# Nanobody substitutions against a polyketide cyclase/dehydrase

The target is a polyketide cyclase/dehydrase from Alphaproteobacteria.

Target sequence: MSEQRGADYAVIEIRGDVDRPVGEVWPIVGGFFDLDKWLGVPCVAQSGDGGIGSIRLVGDAIIEPMIGATQYSYTYAQTEGPMAPFFYHGTVACEGRGEARATIVYTLVYDQSSMDAQKRASERTRIEARFGGAIEAMKRAVLA

Starting nanobody, numbered sequentially along the chain: EVQLVESGGGLVQAGGSLRLSCVASGIGPNLDYAAWYRQPPGNERDWVATITPSKTKYADSVKGRFTVSRDNAKNTLYLQMNSLEPEDTATYYCWDYRDYIWGQGTLVTVSS

Predicted complex (target, then binder):
């Protein structure tokens, strides 16, 4: 069976600045199993402790393994769910802006080669709204 | 923006049947991954049924009595409820896994 990688990946990056150092921000926003706090959807550990190879079950139907991490980022894929056919993956990261400030960065990537122009636009709008809301919830939690 | 509107609720006698509908509208509606939940009076929202492209799943309390289905051409999710019991009394909500949104709910009251 041949595997085809799409030549036309969408990359959507959503950023939120906070007046707190990375070391204070990441413990609050970097929990792999904490998705309910940001997106208002049930999220439980299916396996693992929240590190690489952990699997989260989202909304009783969506399966997302963690596939990579750095000190201040993690990346997950979706193996079951509405975006799985599009090779979807997301990254939550925190970047320092000097010693006193940080930026929370949420990056969504998916293969849009099978989508027409209207579908591409509607998916971008949906993702920006949904994960823009997640960034705002993260900022509120940091500044609380 | 996607909106979900449930309908088909009402008063029904025990043993009866009712079919709920949930219409998705707006920009890019998609119900490939969708669910029904219900909230009994004074209680928390409980999962009822889920539909995906490949399968359906049901809570044990409704298996064999309820059937979830979908008409993609109409962007509509259905819940066929048979052999209704008073314990099925609840507000029924449609859930869209892709957009992470709820409908407004439709009330089902089952009298003995």
């Amino acid at each position: 069976m041949s595997e085809q990688r799409g030549a036309d990946y969408a990359v959507i990056e959503i950023r939120g600045d906070v007046d707190r150092p990375v070391g204070e921000v990441w413990p609050i926003v970097g929990g792999f199993f904490d998705l309910d706090k940001w997106l208002g959807v049930p999220c439980v550990a299916q396996s693992g402790d929240g590190g690489i190879g952990s699997i989260r079950l989202v909304g009783d139907a969506i399966i997302e393994p963690m596939i990579g991490a750095t000190q201040y980022s993690y990346t997950y894929a979706q193996t079951e769910g509405p975006m799985a056919p599009f090779f979807y993956h997301g990254t939550v990261a925190c970047e320092g802006r000097g010693e006193a400030r940080a930026t929370i960065v949420y990056t969504l990537v998916y293969d849009q080669s099978s989508m027409d122009a209207q579908k591409r636009a509607s998916e971008r709008t949906r993702i920006e709204a949904r994960f823009g809301g997640a960034i705002e919830a993260m900022k509120r939690a940091v500044l609380a | 923006e996607v909106q979900l509107v449930e309908s088909g609720g009402g008063l029904v006698q025990a043993g009866g049947s009712l079919r709920l509908s949930c219409v998705a509208s707006g920009i890019g509606p998609n119900l490939d991954y969708a669910a029904w939940y219900r909230q009994p009076p004074g209680n928390e929202r409980d999962w009822v049924a889920t539909i995906t492209p490949s399968k359906t799943k049901y809570a044990d309390s409704v298996k064999g009595r309820f059937t979830v289905s979908r008409d993609n051409a109409k962007n509509t999710l259905y819940l066929q409820m048979n052999s209704l019991e008073p314990e099925d009394t609840a507000t029924y909500y449609c859930w869209d896994y892709r957009d992470y949104i709820w409908g407004q709910g439709t009330l089902v009251t089952v009298s003995s």

All structures and binding outcomes here are computed predictions, not laboratory measurements.

## CDR3 between the target's I62 and R126

What does Y97L do in the binder's CDR3? Predicted binding is stronger. Y97 hydrogen-bonds to the backbone of target G59 and rests against G59 and A61, whereas leucine meets target I62. Binder Y33 also gains a hydrogen bond to target E80, and binder W95 reaches target P42 and G59, so the smaller side chain may let its neighbours settle closer. This variant becomes the current lead.

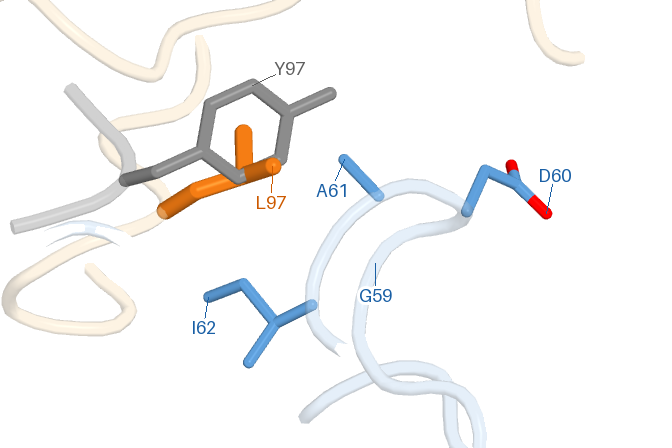
Y97L beside target G59, D60, A61 and I62, with the old side chain gray, the new one orange and target residues blue. In every panel, a dashed line is a polar contact in that particular model; the text goes by what most predictions agree on, which may be fewer bonds.

How does I27T/R98S/D99R, spanning CDR1 and CDR3, fare? The modelled interface deteriorates sharply. T27 loses a marginal contact with target S122, S98 gives up a salt bridge to target E123, and R99 puts a positive charge beside target R126, where aspartate forms a salt bridge. Repulsion plausibly contributes, but the effects cannot be separated.

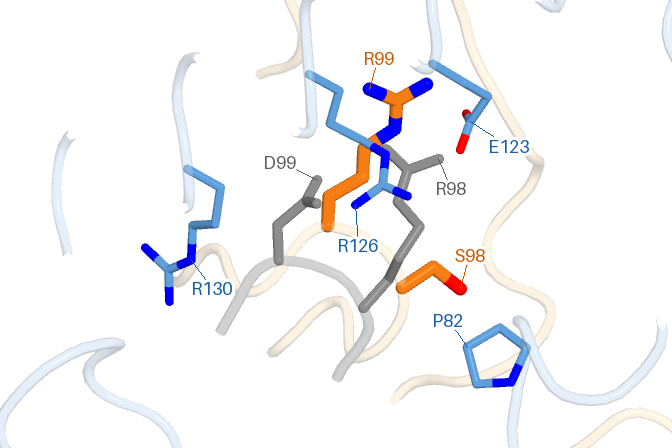
R98S/D99R with target P82, E123, R126 and R130.

What about R98E alone? Predicted binding weakens. Glutamate still touches target P82, and its backbone hydrogen-bonds to target R126 and R130. However, the salt bridge to target E123 disappears, as does binder Y33's bond to target E80. In this setting, those losses may outweigh removing a positive charge near R126.

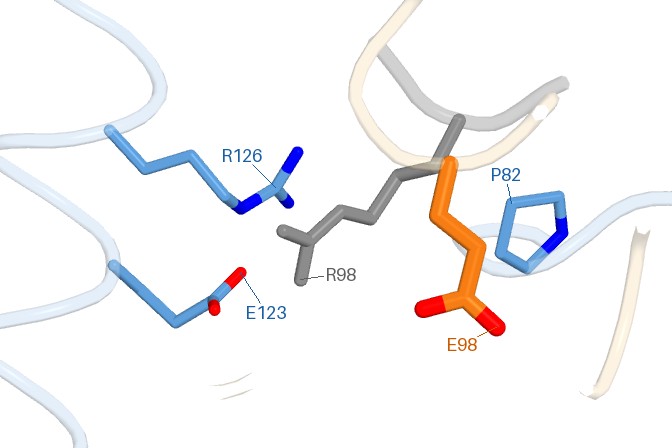
R98E with target P82, E123 and R126.

What happens with Y33S/L97I/R98Y? Predicted binding is much weaker. In the current lead, these positions touch target E80 to P82, I62, E123 and R126. The variant cannot be placed reliably on the target, so no new contacts are available to explain the result.

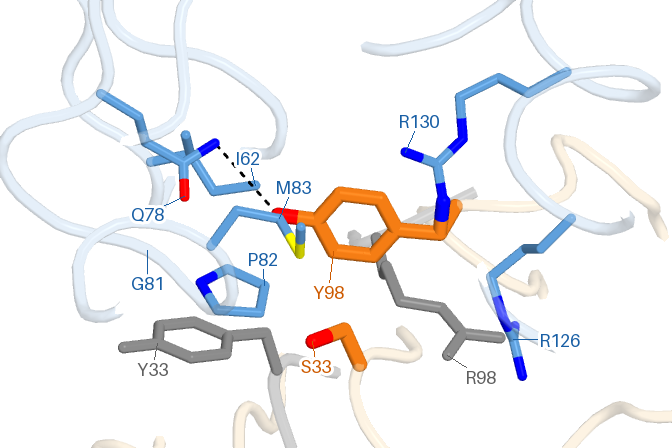
Y33S/R98Y with target residues including I62, G81, P82 and R126.

## Binder positions 33 and 100

How does Y33I affect CDR1? The modelled interface deteriorates markedly. Isoleucine still touches target G81 and P82 but loses tyrosine's packing and hydrogen bond with target E80. A branched aliphatic group may cover this loop less well than a flat ring.

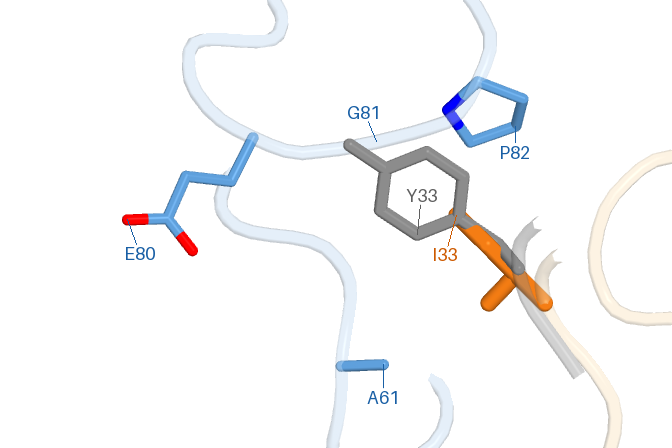
Y33I with target A61, E80, G81 and P82.

What follows from Y100E in CDR3? Predicted binding is far weaker. Tyrosine lies against target L39, V41, V58 and R130. Glutamate keeps only R130, forming a salt bridge that apparently cannot repay the lost hydrophobic contact. Binder Y33 also loses its bond to target E80, and binder W95 leaves target P42.

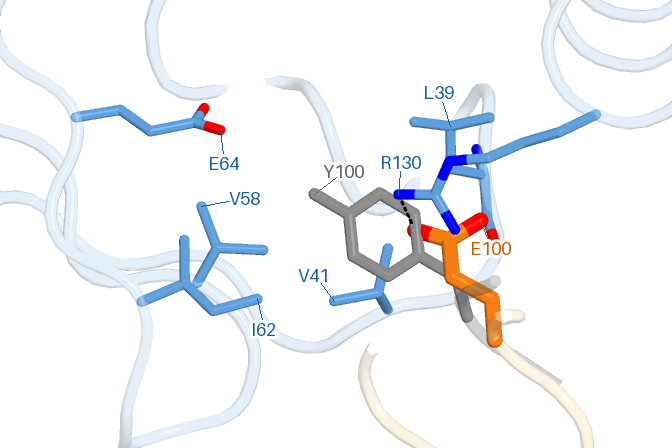
Y100E with target residues including L39, V41, V58 and R130.

And Y33W? The modelled interface improves. Tryptophan gives up the hydrogen bond to target E80 but keeps G81 and P82 and extends to target A61 and I62. Its broader ring probably suits this surface, where glycine and proline offer room for close aromatic packing. The current lead is now Y33W/Y97L.

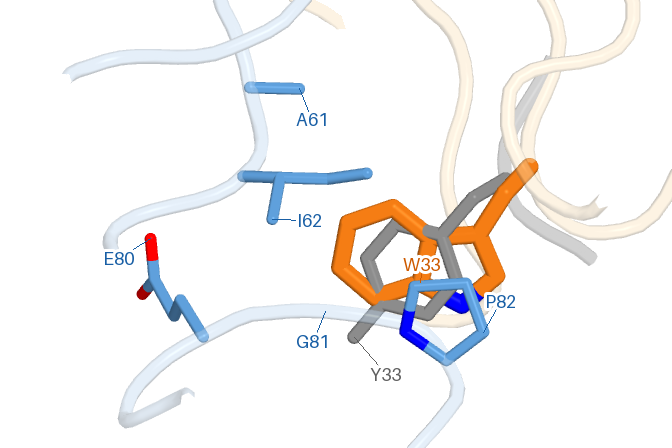
Y33W with target A61, I62, E80, G81 and P82.

What does R98Y/D99Y/Y100D do to CDR3? It weakens predicted binding. Y98 adds contact with target M83 and a hydrogen bond to target E123, but Y99 lacks the salt bridge to target R126. D100 pairs with target R130 while abandoning target L39, V41 and V58. The losses seem to outweigh the gains, though no single substitution can be blamed.

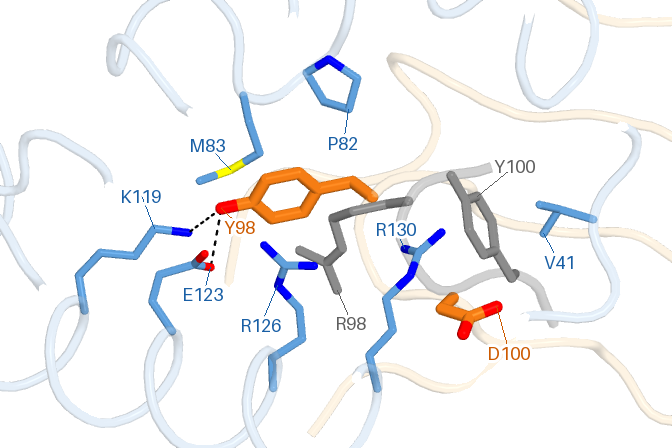
R98Y/Y100D with target residues including V41, M83, E123, R126 and R130.

How does W33S compare with the current lead? Predicted binding is much weaker. Serine retains target P82 but loses A61, I62 and G81. It is probably too small to replace the ring, even with new contacts elsewhere, such as binder Y37 against target D60.

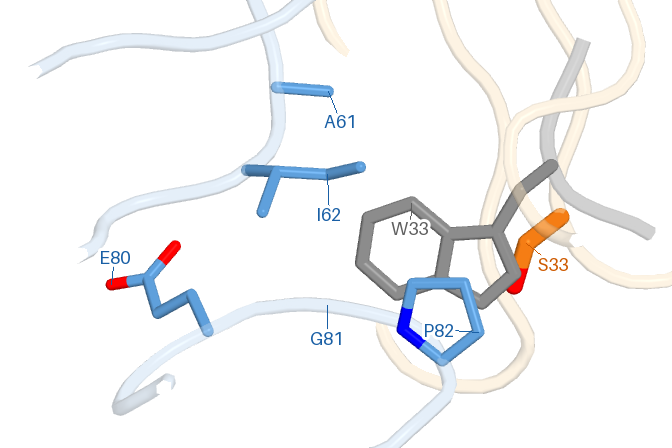
W33S with target A61, I62, E80, G81 and P82.

## CDR3 beside the target's R126 and R130

What is the effect of D99Y by itself? The modelled interface deteriorates. Tyrosine stays against target R126 but cannot form aspartate's salt bridge. Binder W33 also loses target I62, and binder Y100 loses target V58, so the cost may reflect both lost charge pairing and a shifted fit.

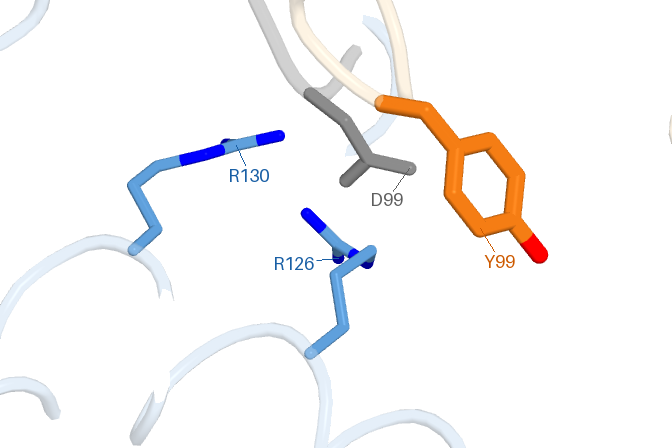
D99Y with target R126 and R130.

Where does Y100R lead? To far weaker predicted binding. Arginine forms a salt bridge with target E64, and its backbone hydrogen-bonds to target R130, but contact with target L39, V41 and V58 vanishes. A charged side chain of either sign seems poorly suited to this nonpolar patch.

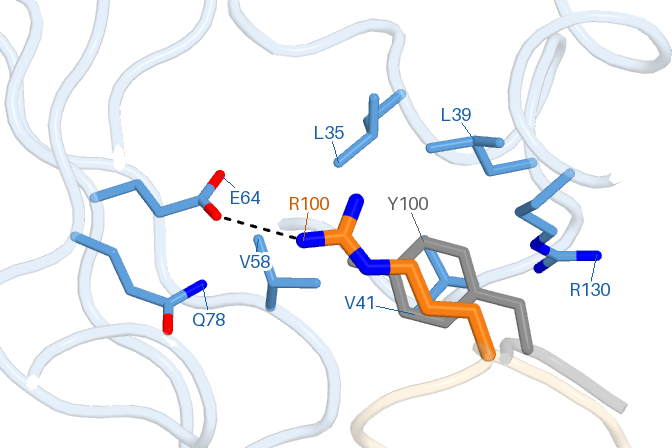
Y100R with target residues including L39, V41, V58, E64 and R130.

How does D99Q fare? Predicted binding is weaker. Glutamine remains beside target R126 and adds a hydrogen bond from its backbone to target R130. As with D99Y, the salt bridge goes and binder Y100 loses target V58, either of which could contribute.

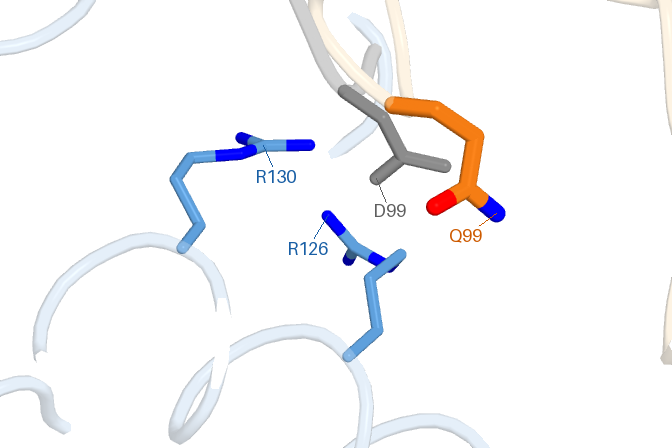
D99Q with target R126 and R130.

What does Y100E do now that the binder carries W33? The modelled interface deteriorates again, though less steeply. This time glutamate keeps target V41 while pairing with target R130, which may soften the loss of target L39 and V58.

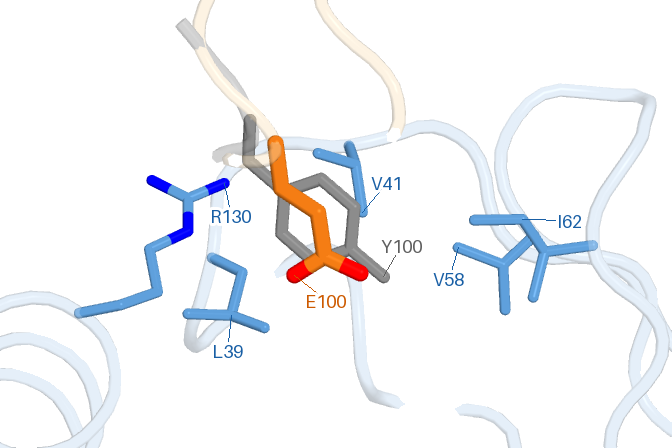
Y100E with target L39, V41, V58, I62 and R130.

## The CDR loops around the target's A61 and P82

What comes of W33L? Predicted binding is much weaker. Tryptophan covers target A61, I62, G81 and P82, while the leucine variant has no dependable modelled position. Together with Y33I, this suggests that hydrophobicity alone is insufficient here.

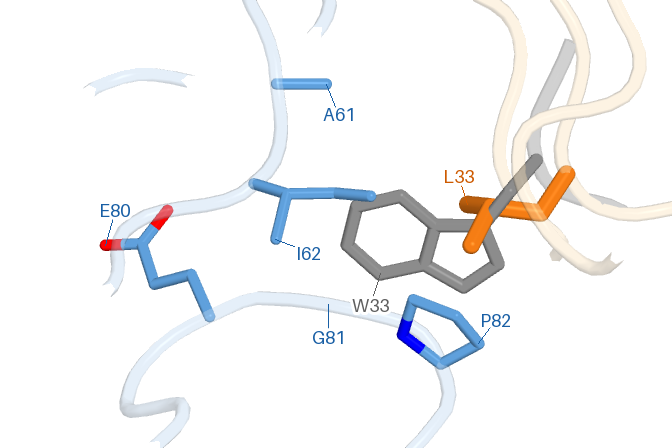
W33L with target A61, I62, E80, G81 and P82.

What about T50W/L97W/D99Q, across CDR2 and CDR3? The modelled interface deteriorates greatly. W50 rests on target A61, which threonine only grazes, and W97 adds target G59 and A61 to its I62 contact. Meanwhile binder W33 loses A61 and I62, and Q99 forfeits the salt bridge to target R126. The new rings may crowd the site, but D99Q is unfavorable alone, so their share is uncertain.

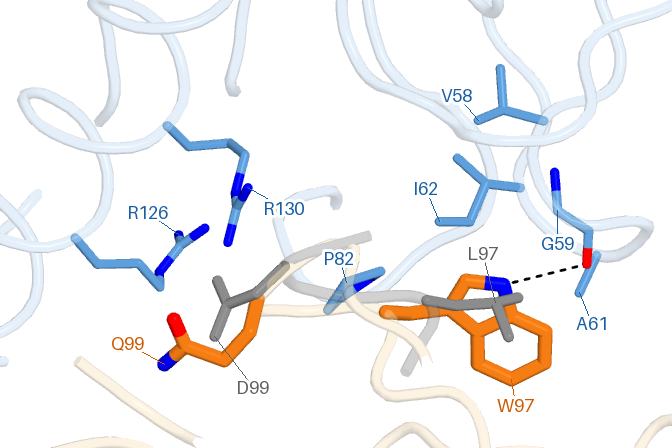
L97W/D99Q with target residues including G59, A61, I62, R126 and R130.

How does L97Y/R98E/D99N fare? Predicted binding is stronger. Y97 regains its hydrogen bond to the target's G59 backbone and touches G59, A61 and I62. E98 keeps target P82, removes a positive charge near target R126 and hydrogen-bonds to that arginine through its backbone. N99 stays against R126 without a salt bridge. Binder W33 trades target A61 and I62 for E80, binder Y37 gains packing with target D60, and binder W95 loses target P42.

Earlier, leucine outperforms tyrosine at 97 and R98E alone is unfavorable, so context probably matters. For example, R98 no longer pairs with target E123 once W33 is present, which may make it cheaper to replace. No substitution can take sole credit, and all three enter the current lead.

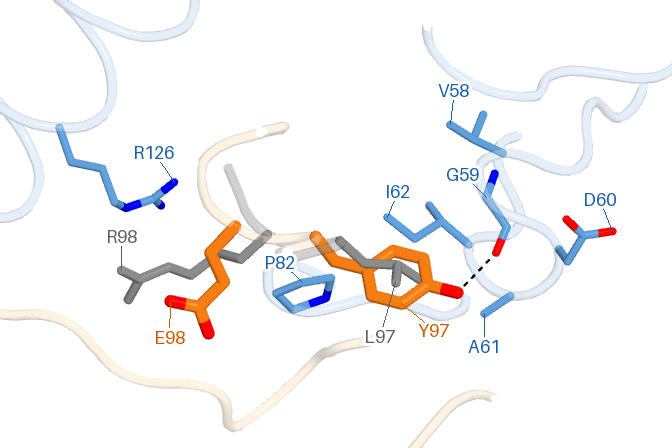
L97Y/R98E with target residues including G59, A61, I62, P82 and R126.

What does W33N do in this setting? Predicted binding is far weaker. Tryptophan lies along target E80, G81 and P82, but the asparagine variant yields no trustworthy arrangement to inspect. The result is consistent with a need for a large ring here.

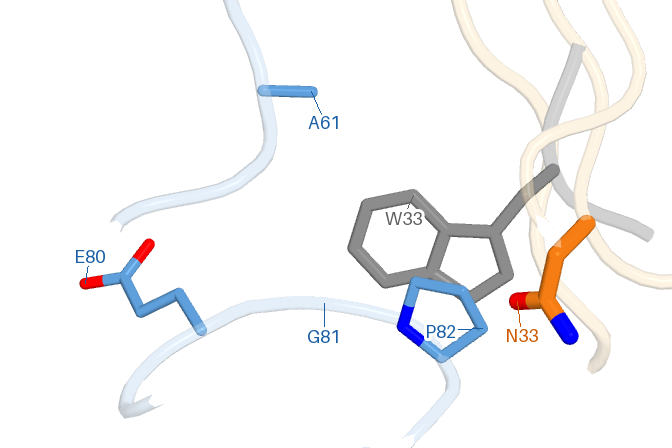
W33N with target A61, E80, G81 and P82.

## The whole interface

The best design overall carries Y33W/R98E/D99N, with position 97 back at its original tyrosine. Its predicted binding is much stronger than the starting nanobody's, and its interface is modelled with confidence.

Final sequence: EVQLVESGGGLVQAGGSLRLSCVASGIGPNLDWAAWYRQPPGNERDWVATITPSKTKYADSVKGRFTVSRDNAKNTLYLQMNSLEPEDTATYYCWDYENYIWGQGTLVTVSS

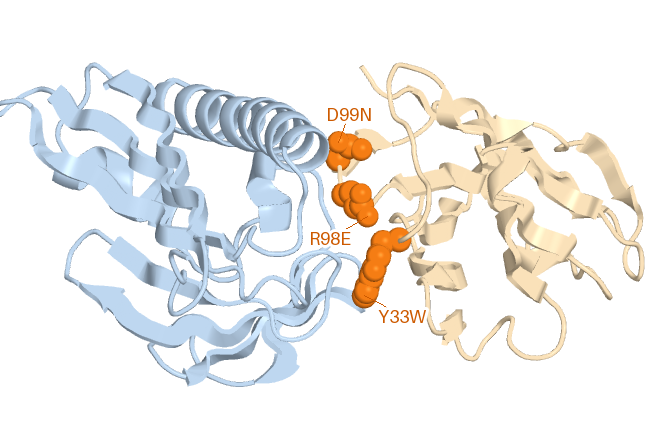
The final complex, with the target pale blue, the binder pale orange and side chains that differ from the start as orange spheres.

The predictions favor aromatic side chains at binder positions 33 and 100. Tryptophan does best at 33, over the target's E80 to P82 loop, followed by tyrosine. Y100 covers target L39, V41 and V58 while hydrogen-bonding to target R130.

Untested binder residues support this core: Y37 and W47 meet target D60, K55 pairs with target E80, W95 touches target V41 and G59, and W102 contacts target G40 and P42.

Binder positions 97 to 99 are best judged together. The favored combination is Y97 against target G59, A61 and I62, with acidic E98 and small, polar N99 beside target R126. The predictions argue against small or aliphatic residues at 33, charged residues at 100, and exchanging D99 alone for the larger tyrosine or glutamine.